The site on this target, a PIN domain-containing protein from the Terrabacteria group, posed a problem of mixed chemistry. Its helices presented aromatic and aliphatic side chains that needed covering, while the histidines, amides and charged groups around them needed either polar partners or access to water. The starting binder was a helical miniprotein of 80 residues.

Target sequence: MTVAENAIVVDKNIWLDFYLHERPLHEEATRLIRVAEKYNANLGTPADAVNEVFYTIGKFLKQQVCENGGTVDECTARAINNFAWGCVDHMTDLAISVPMDDRTAWLARHYRDITSDYEDASVLACCELSKANYLVTHDKRLAAQANIATKTATEMADLITRAHGD

Starting binder: MSESDEEFNKLIRRALDFYVRFEEGELDDDEFEEIAEELLEEIDELMEKSGENDHGFLKVLKDFVKYFIKEYKKRKKEKQ

Backbone model:
Amino acid sequence: MTVAENAIVVDKNIWLDFYLHERPLHEEATRLIRVAEKYNANLGTPADAVNEVFYTIGKFLKQQVCENGGTVDECTARAINNFAWGCVDHMTDLAISVPMDDRTAWLARHYRDITSDYEDASVLACCELSKANYLVTHDKRLAAQANIATKTATEMADLITRAHGD
Amino acid sequence: MSESDEEFNKLIRRALDFYVRFEEGELDDDEFEEIAEELLEEIDELMEKSGENDHGFLKVLKDFVKYFIKEYKKRKKEKQ
């Protein structure tokens, strides 16, 4: 059994855990991304996760500058912007962005019986449209309601590793 | 905050400061090369401690520094 298909959708919080090393689940997310890259797992992510990474990394870097007594002048803003774009480039090299279009919105309405949260419904719609085998999330409510197999970052990393004989 | 977190934050801040000082014309060629080499060495050391050489946020940081070095060399050649 291989998990190297377009079959593993990673939610935005896993990417944030990966890029923001102070988040409690940083090490777990990092292990997943490392293992997926090592074994060429086919990762997907909802398109809005890419946007969230860009703006959240930018906000984090501005905070770091300000906490050290600096100011975000024009030159610093360009540095931060370039770094945030670097994260987007890295993320989209690793994962296929699943479009958030009219099909996603239409299908999300059908998930109202499972969840009252539109964002959760749209994630489930993305999983269906990409034909994902797994959704990687630490959101326990989403995991309990999902009609797809869900895994934590650690569980998914273990599964990928076992599938490749390690 | 873990020791790794603090080292990571310091390295980010130094990389951003390096970019700013270059753009403001505060570095001569010797200073630029020294700081760039020092940053790349520190990034490599932290990657080795984390058990990752080419993955994760540290790879993005390393690529950021390398891109800036490339821009510096390009601008230097254009002034000649």
């Amino acid at each position: 059994m291989t998990v190297a298909e377009n079959a593993i959708v990673v939610d935005k919080n896993i990417w944030l855990d990966f890029y923001l090393h102070e988040r409690p689940l940083h090490e777990e997310a990092t292990r997943l991304i490392r293992v997926a890259e090592k074994y060429n797992a086919n990762l997907g992510t909802p398109a809005d996760a890419v946007n969230e990474v860009f703006y959240t990394i930018g906000k984090f870097l501005k905070q770091q500058v300000c906490e050290n007594g600096g100011t975000v002048d024009e030159c610093t803003a360009r540095a931060i912007n370039n770094f945030a774009w670097g994260c987007v480039d890295h993320m989209t090299d690793l994962a296929i962005s699943v479009p958030m279009d009219d099909r996603t919105a239409w299908l999300a309405r059908h998930y109202r019986d499972i969840t009252s949260d539109y964002e959760d419904a749209s994630v489930l719609a993305c999983c269906e449209l990409s034909k994902a085998n797994y959704l990687v999330t630490h959101d326990k409510r989403l995991a309990a309601q999902a009609n797809i197999a869900t895994k934590t970052a650690t569980e998914m990393a273990d599964l990928i590793t076992r599938a490749h004989g390690d | 905050m873990s020791e790794s977190d603090e080292e990571f934050n310091k390295l980010i801040r130094r990389a951003l400061d390096f970019y700013v000082r270059f753009e403001e014309g505060e570095l001569d060629d010797d200073e630029f090369e020294e700081i760039a080499e020092e940053l790349l060495e520190e990034i490599d050391e932290l990657m080795e401690k984390s058990g990752e050489n080419d993955h994760g946020f540290l790879k993005v940081l390393k690529d950021f520094v390398k891109y800036f070095i490339k821009e510096y060399k390009k601008r230097k050649k254009e002034k000649q």

The effect of each sequence change was inferred from predictions, so structures and outcomes alike were computed rather than measured.

Initially, the binder's first helix ran from target His21 past Phe60 to Ala79 and Asn82, and its third helix covered target Phe83. Each design was built from the template, the best sequence at that point, and compared with it.

## Design 1

Asn9→Asp, Tyr19→His, Gly51→Asn and Phe57→Tyr together gave a poorer predicted binder, with no reliable placement on the target. In the template, binder Asn9 hydrogen-bonded to target Glu22, so aspartate may have introduced repulsion. Binder Tyr19 and Phe57 had supplied aromatic packing, and the Gly51 backbone had bonded to target Arg34. No single substitution could be blamed.

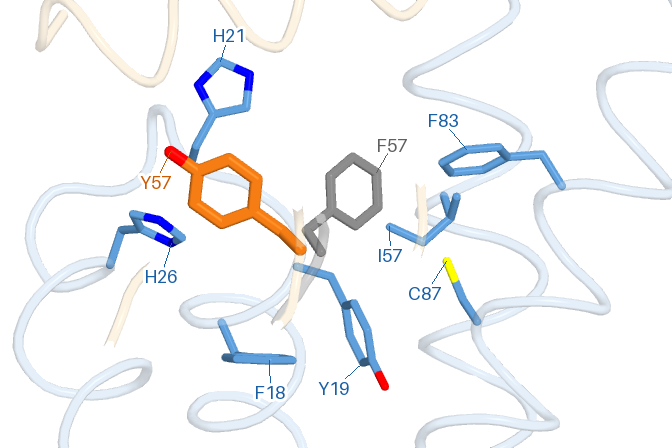
Phe57→Tyr overlaid on the template pose near target Tyr19, Phe83 and Cys87, with the old side chain gray, the new one orange and target residues blue. Only one of the repeated predictions is pictured each time, with dashes for its possible hydrogen bonds; the text counts only contacts that most of the models share.

## Design 2

With Phe8→Leu, Tyr19→Met and Leu61→Arg, the design was a poorer predicted binder and its pose was uncertain. Binder Phe8 had rested on target His21, and Leu61 on target Phe83. Methionine could not replace binder Tyr19's hydrogen bond to target Asn82, and arginine brought charge to a nonpolar contact. Either might have contributed.

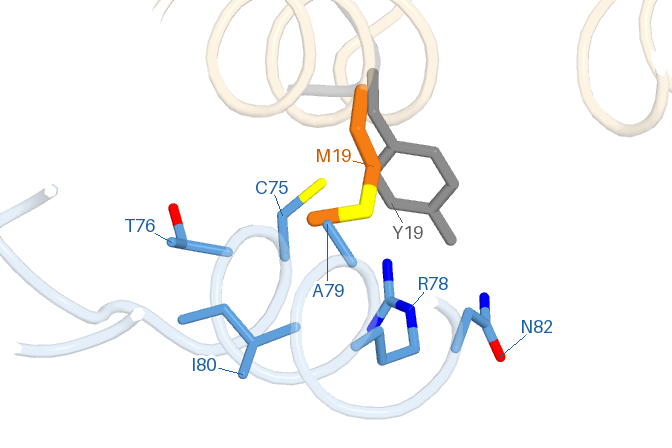
Tyr19→Met overlaid on the template pose near target Arg78, Ala79 and Asn82.

## Design 3

Arg13→His made a poorer predicted binder. The arginine, on the first helix, had hydrogen-bonded to target Gln64 and Asn68. The histidine design had no dependable pose, leaving open whether lost bonds or an awkwardly fitting ring were responsible.

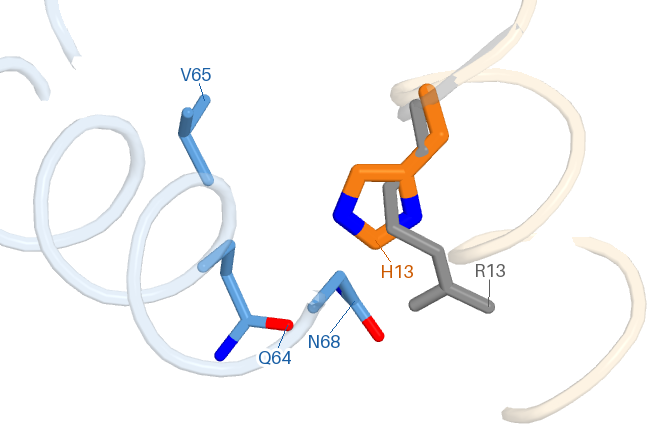
Arg13→His beside target Gln64 and Asn68.

## Design 4

Val60→Leu yielded a poorer predicted binder that could not be placed with confidence. On the third helix, valine had nestled against target Phe83, Gly86, Cys87 and His90. Leucine is also hydrophobic, so its extra length was the likelier difficulty.

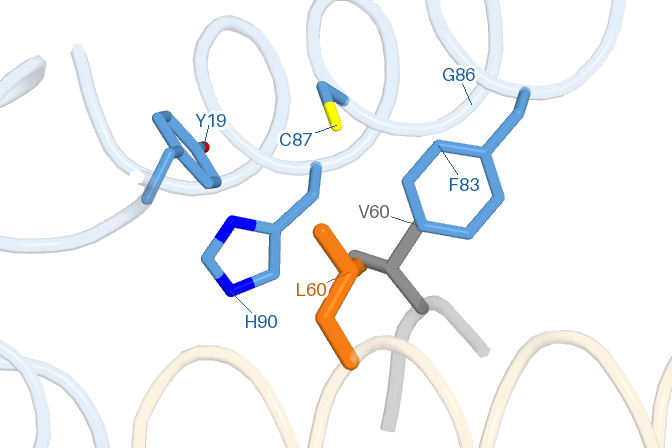
Val60→Leu near target Phe83, Gly86, Cys87 and His90.

## Design 5

Phe57→Tyr, this time alone, produced a poorer predicted binder without a settled pose. The phenylalanine had packed against target Tyr19, Phe83 and Cys87. Burying a hydroxyl in such largely nonpolar surroundings probably cost hydration and space.

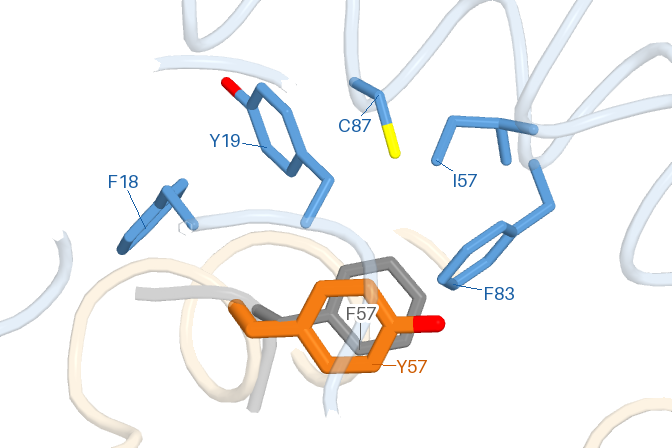
Phe57→Tyr among target Tyr19, Phe83 and Cys87.

## Design 6

Arg13→Ser left a comparable predicted binder, and the template stayed. Serine kept the hydrogen bond to target Asn68 but not the one to Gln64. Elsewhere, binder Asn9 lost its bond to target Glu22, and binder Glu24 met target Cys75. Arginine's length and charge thus seemed dispensable, suggesting that histidine's problem had been fit.

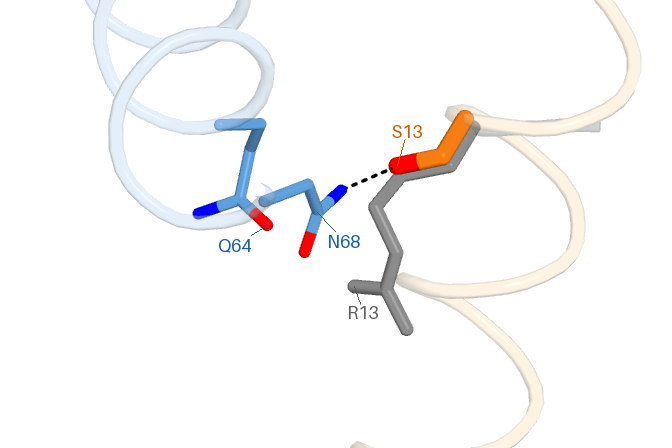
Arg13→Ser beside target Gln64 and Asn68.

## Design 7

His55→Tyr gave a far better predicted binder, which became the template. Histidine, at the start of the third helix, had leaned on target Arg34, whereas tyrosine made no consistent target contact. Binder Asp5 also drew near the like-charged target Glu22. These contacts did not explain the gain.

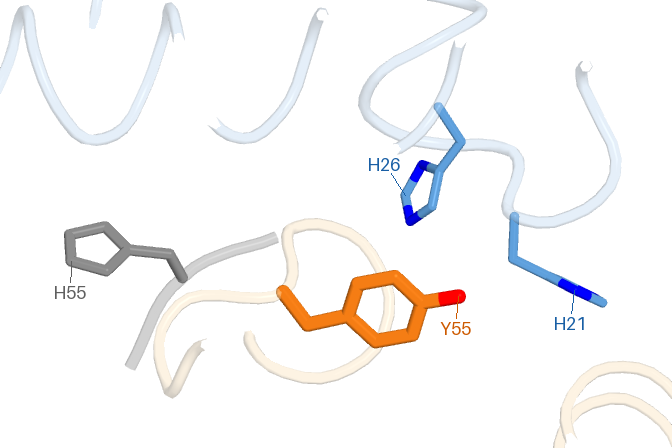
His55→Tyr, with the old binder overlaid on the new pose, near target His21 and His26.

## Design 8

A far poorer predicted binder followed from Val60→Ile. Isoleucine still touched target Phe83, Cys87 and His90, but exchanged Gly86 for target Tyr19. Binder Phe57 meanwhile lost its packing on target Ile57 and Phe60. As with leucine, one extra carbon may have kept the helix from seating closely.

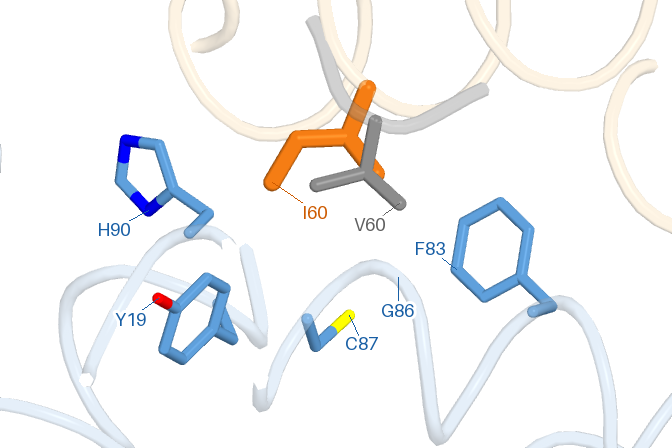
Val60→Ile near target Tyr19, Phe83, Gly86, Cys87 and His90.

## Design 9

Combining Met1→Phe, Asp5→Phe, Leu16→Gln and Phe64→Trp made a far poorer predicted binder with no credible pose. Binder Met1 had only grazed target Glu22, but Asp5 had hydrogen-bonded to target His21. Binder Leu16 had packed on target Leu61 and Ala79, and Phe64 on target Asn82 and Phe83. A lost bond, buried polarity and excess bulk were all plausible causes.

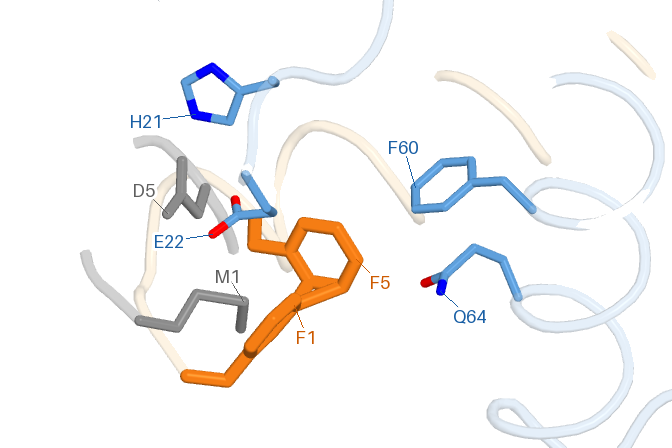
Asp5→Phe and Met1→Phe near target His21 and Glu22.

## Design 10

The Asp5→Ser design was a poorer predicted binder. Aspartate had hydrogen-bonded to target His21 and packed against both His21 and Glu22, while serine merely brushed the histidine. Reaching His21 apparently mattered more than relieving repulsion from Glu22.

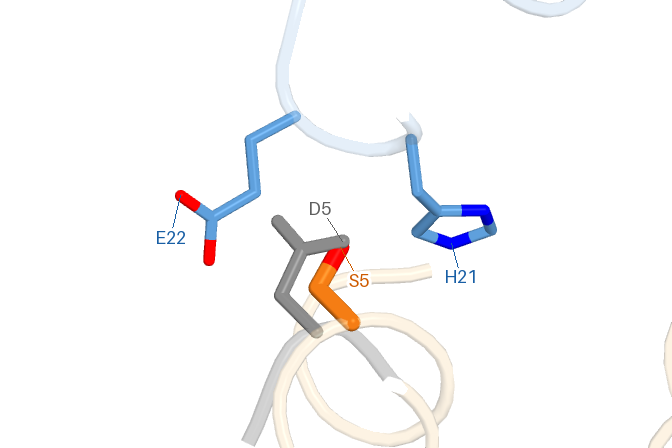
Asp5→Ser beside target His21 and Glu22.

## Design 11

Phe64→Met resulted in a far poorer predicted binder, its placement unresolved. The third-helix ring had lain against target Asn82 and Phe83. Methionine's flexible chain presumably covered that surface less well than a rigid, flat ring.

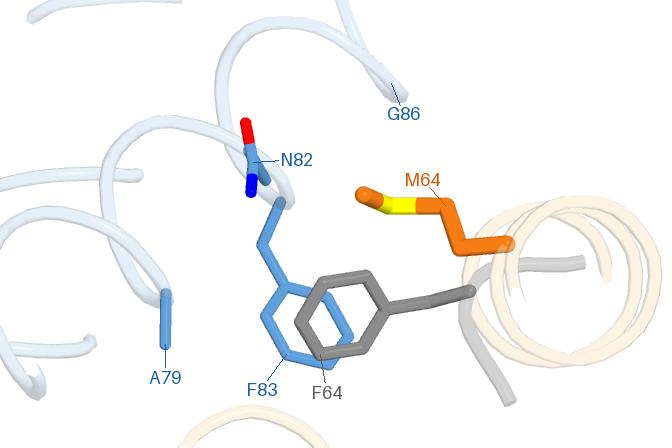
Phe64→Met near target Asn82 and Phe83.

## Design 12

Phe32→Val, Glu52→Asn and Asp54→Ser made a better predicted binder, and all were carried forward. Position 32, on the second helix, had no steady target contact before or after. In the following loop, Glu52 had formed a salt bridge with target Arg34. Asn52 instead hydrogen-bonded to target Glu27 and Arg34, and through its backbone to His26. Previously uninvolved position 54 also made a backbone bond to His26.

Binder Tyr55 now packed on target Thr30, although binder Asn9 lost its contacts with target Glu22 and Gln64. An amide can both donate and accept hydrogen bonds, which may suit this mixed-charge patch, but no substitution was tested alone.

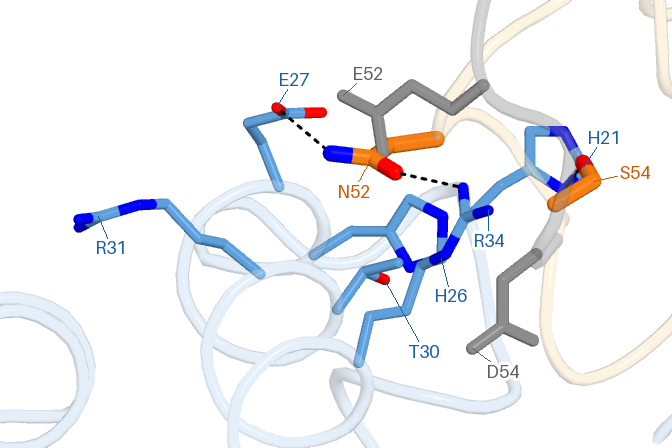
Glu52→Asn and Asp54→Ser, with the old binder overlaid on the new pose, near target His26, Glu27, Thr30 and Arg34.

## Design 13

Ile12→Glu, Leu16→Met and Glu24→Asp gave a far poorer predicted binder in a different pose. Binder Ile12 had covered target Phe60, and Leu16 target Ala79. Now Glu12 bonded to target His26, Met16 lay against target His21, Leu61 and Phe83, and position 24 had moved from the edge of target Cys75 to Asn68. Placing a charge at a hydrophobic contact may have driven the rearrangement.

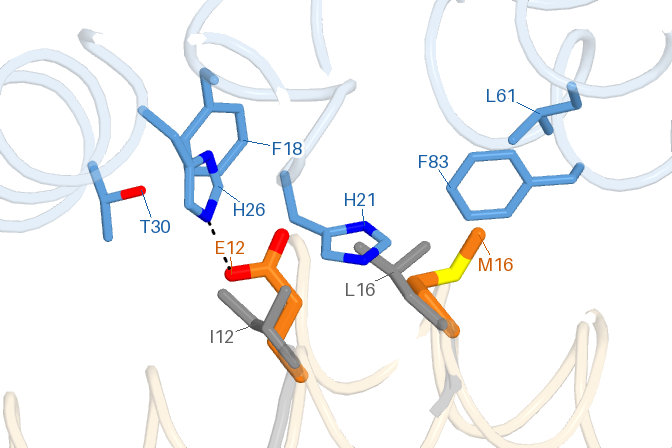
Leu16→Met and Ile12→Glu, with the old binder overlaid on the new pose, near target His21, His26, Leu61 and Phe83.

## Design 14

With Phe8→His came a far poorer predicted binder. Phenylalanine had spanned target His21 and Phe60, but histidine retained only His21. Binder Asp5 gained packing on His21, evidently too little to compensate. The smaller, more polar ring probably left target Phe60 less well covered.

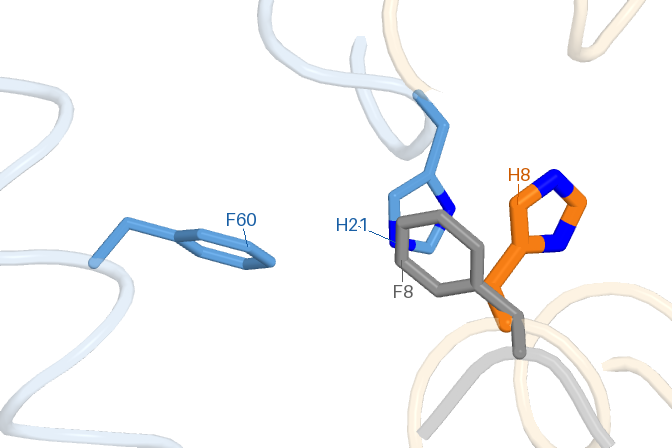
Phe8→His beside target His21 and Phe60.

## Design 15

The Ser50→Gly design was a better predicted binder and became the template. Neither residue made a lasting target contact, so the interface offered no direct explanation. At the end of the second helix, glycine may have eased the turn into the binding loop.

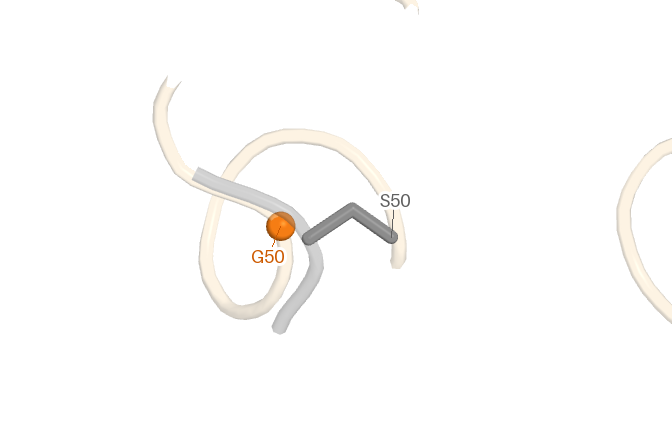
Ser50→Gly, with no target residue close enough to be drawn.

## Design 16

Arg13→Leu, Val60→Leu and Phe64→Tyr added up to a far poorer predicted binder. Leu13 packed on target Gln64, Val65 and Asn68 but gave up the hydrogen bond to Asn68. Leu60 traded target Phe83 for Tyr19, while Tyr64 kept phenylalanine's partners. Binder Asn52 lost its bond to target Glu27, though Asn9 gained one to target Gln64. Leu60 was a suspect, having already been unfavorable alone.

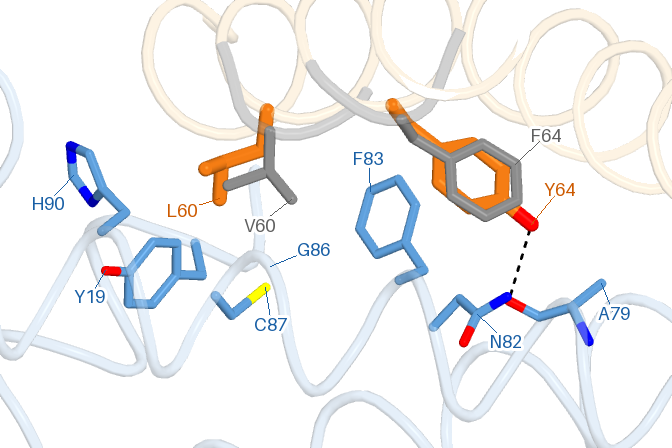
Val60→Leu and Phe64→Tyr near target Tyr19, Asn82, Phe83 and His90.

## Design 17

Together, Asp5→Glu, Ala15→Ser, Glu24→Arg and Asn53→Phe produced a better predicted binder, the new template. Glu5 kept the hydrogen bond to target His21 and added packing there, despite lying near Glu22. Loop residue Phe53 also packed on His21, which asparagine had scarcely reached. Position 24, previously just skimming target Cys75, formed a salt bridge with target Asp73.

Position 15 stayed out of contact, while binder Phe57 and Phe64 gained packing on target Ile57 and Ala79, respectively. Charge pairing and fuller burial of His21 were reasonable explanations, but could not be separated.

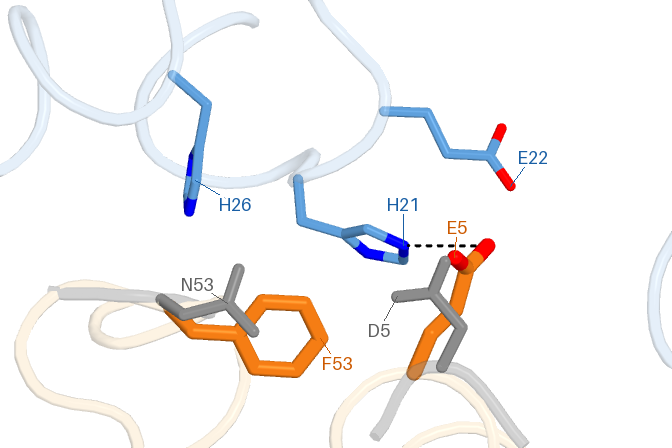
Asp5→Glu and Asn53→Phe near target His21, Glu22 and His26.

## Design 18

Tyr19→Glu, Asn52→His, Phe57→Ile and Phe64→Met made a poorer predicted binder. Binder Glu19 still bonded to target Asn82 but lost packing on Arg78 and Asn82. His52 touched target His21 in place of asparagine's hydrogen-bond network. Binder Ile57 swapped target Ile57 for target Tyr19, and Met64 swapped target Ala79 for Asn82.

The loop's bonds shifted too: binder Gly51 released target Arg34, and the backbone bond to target His26 passed from Ser54 to Phe53, which left His21. Reduced aromatic packing and the altered loop could both have contributed.

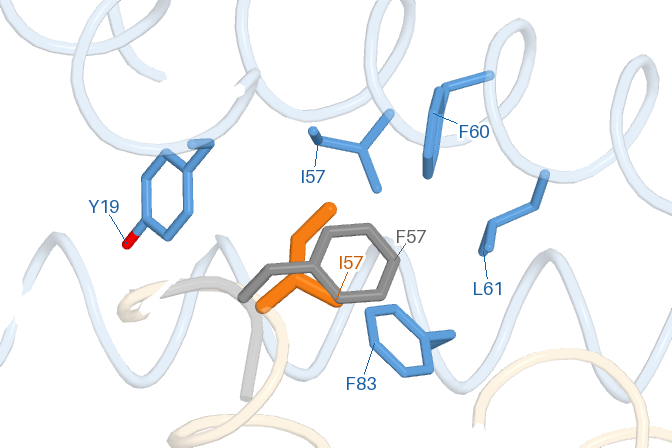
Phe57→Ile among target Tyr19, Ile57, Phe60 and Phe83.

## The resulting binder

Design 17 was the best overall, a far better predicted binder than the start, with a confidently modelled interface. It carried Asp5→Glu, Ala15→Ser, Glu24→Arg, Phe32→Val, Ser50→Gly, Glu52→Asn, Asn53→Phe, Asp54→Ser and His55→Tyr.

Final binder: MSESEEEFNKLIRRSLDFYVRFERGELDDDEVEEIAEELLEEIDELMEKGGNFSYGFLKVLKDFVKYFIKEYKKRKKEKQ

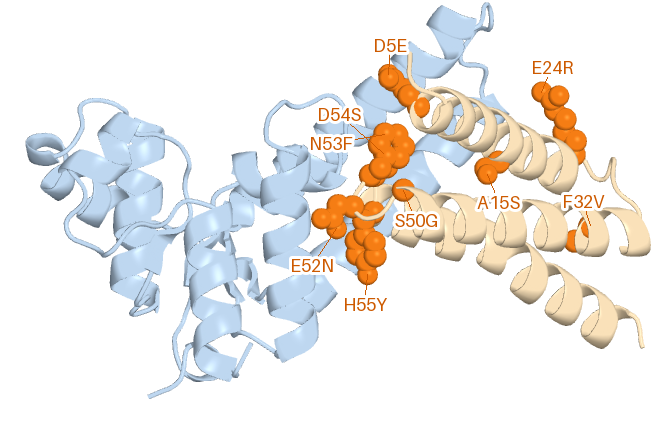
The final complex, with the target pale blue, the binder pale orange and side chains that differ from the start as orange spheres.

## What the target wanted

The predictions favored a closely fitted hydrophobic center. Binder Phe8 and Ile12 covered target Phe60, Leu16 met target Ala79, and Phe57, Val60, Leu61 and Phe64 gathered around target Phe83. Single substitutions supported phenylalanine at positions 8, 57 and 64, and a side chain as compact as valine at 60.

Around that center, they favored an acidic residue at 5 that reached target His21, and tyrosine at 55, which ultimately packed on target Phe18, Thr30 and Arg34. Glycine was preferred at 50, and position 13 accepted arginine or serine. Support for the Asn52, Phe53 and Ser54 loop, and for Arg24 opposite target Asp73, came only from combined changes. Binder Tyr19 kept its bond to target Asn82, and Glu23 its salt bridge with target Arg78.

The changes to avoid, according to the predictions, were extra bulk at 60, a hydroxyl on the ring at 57, methionine at 64, histidine at 8 or 13, and a short serine at 5.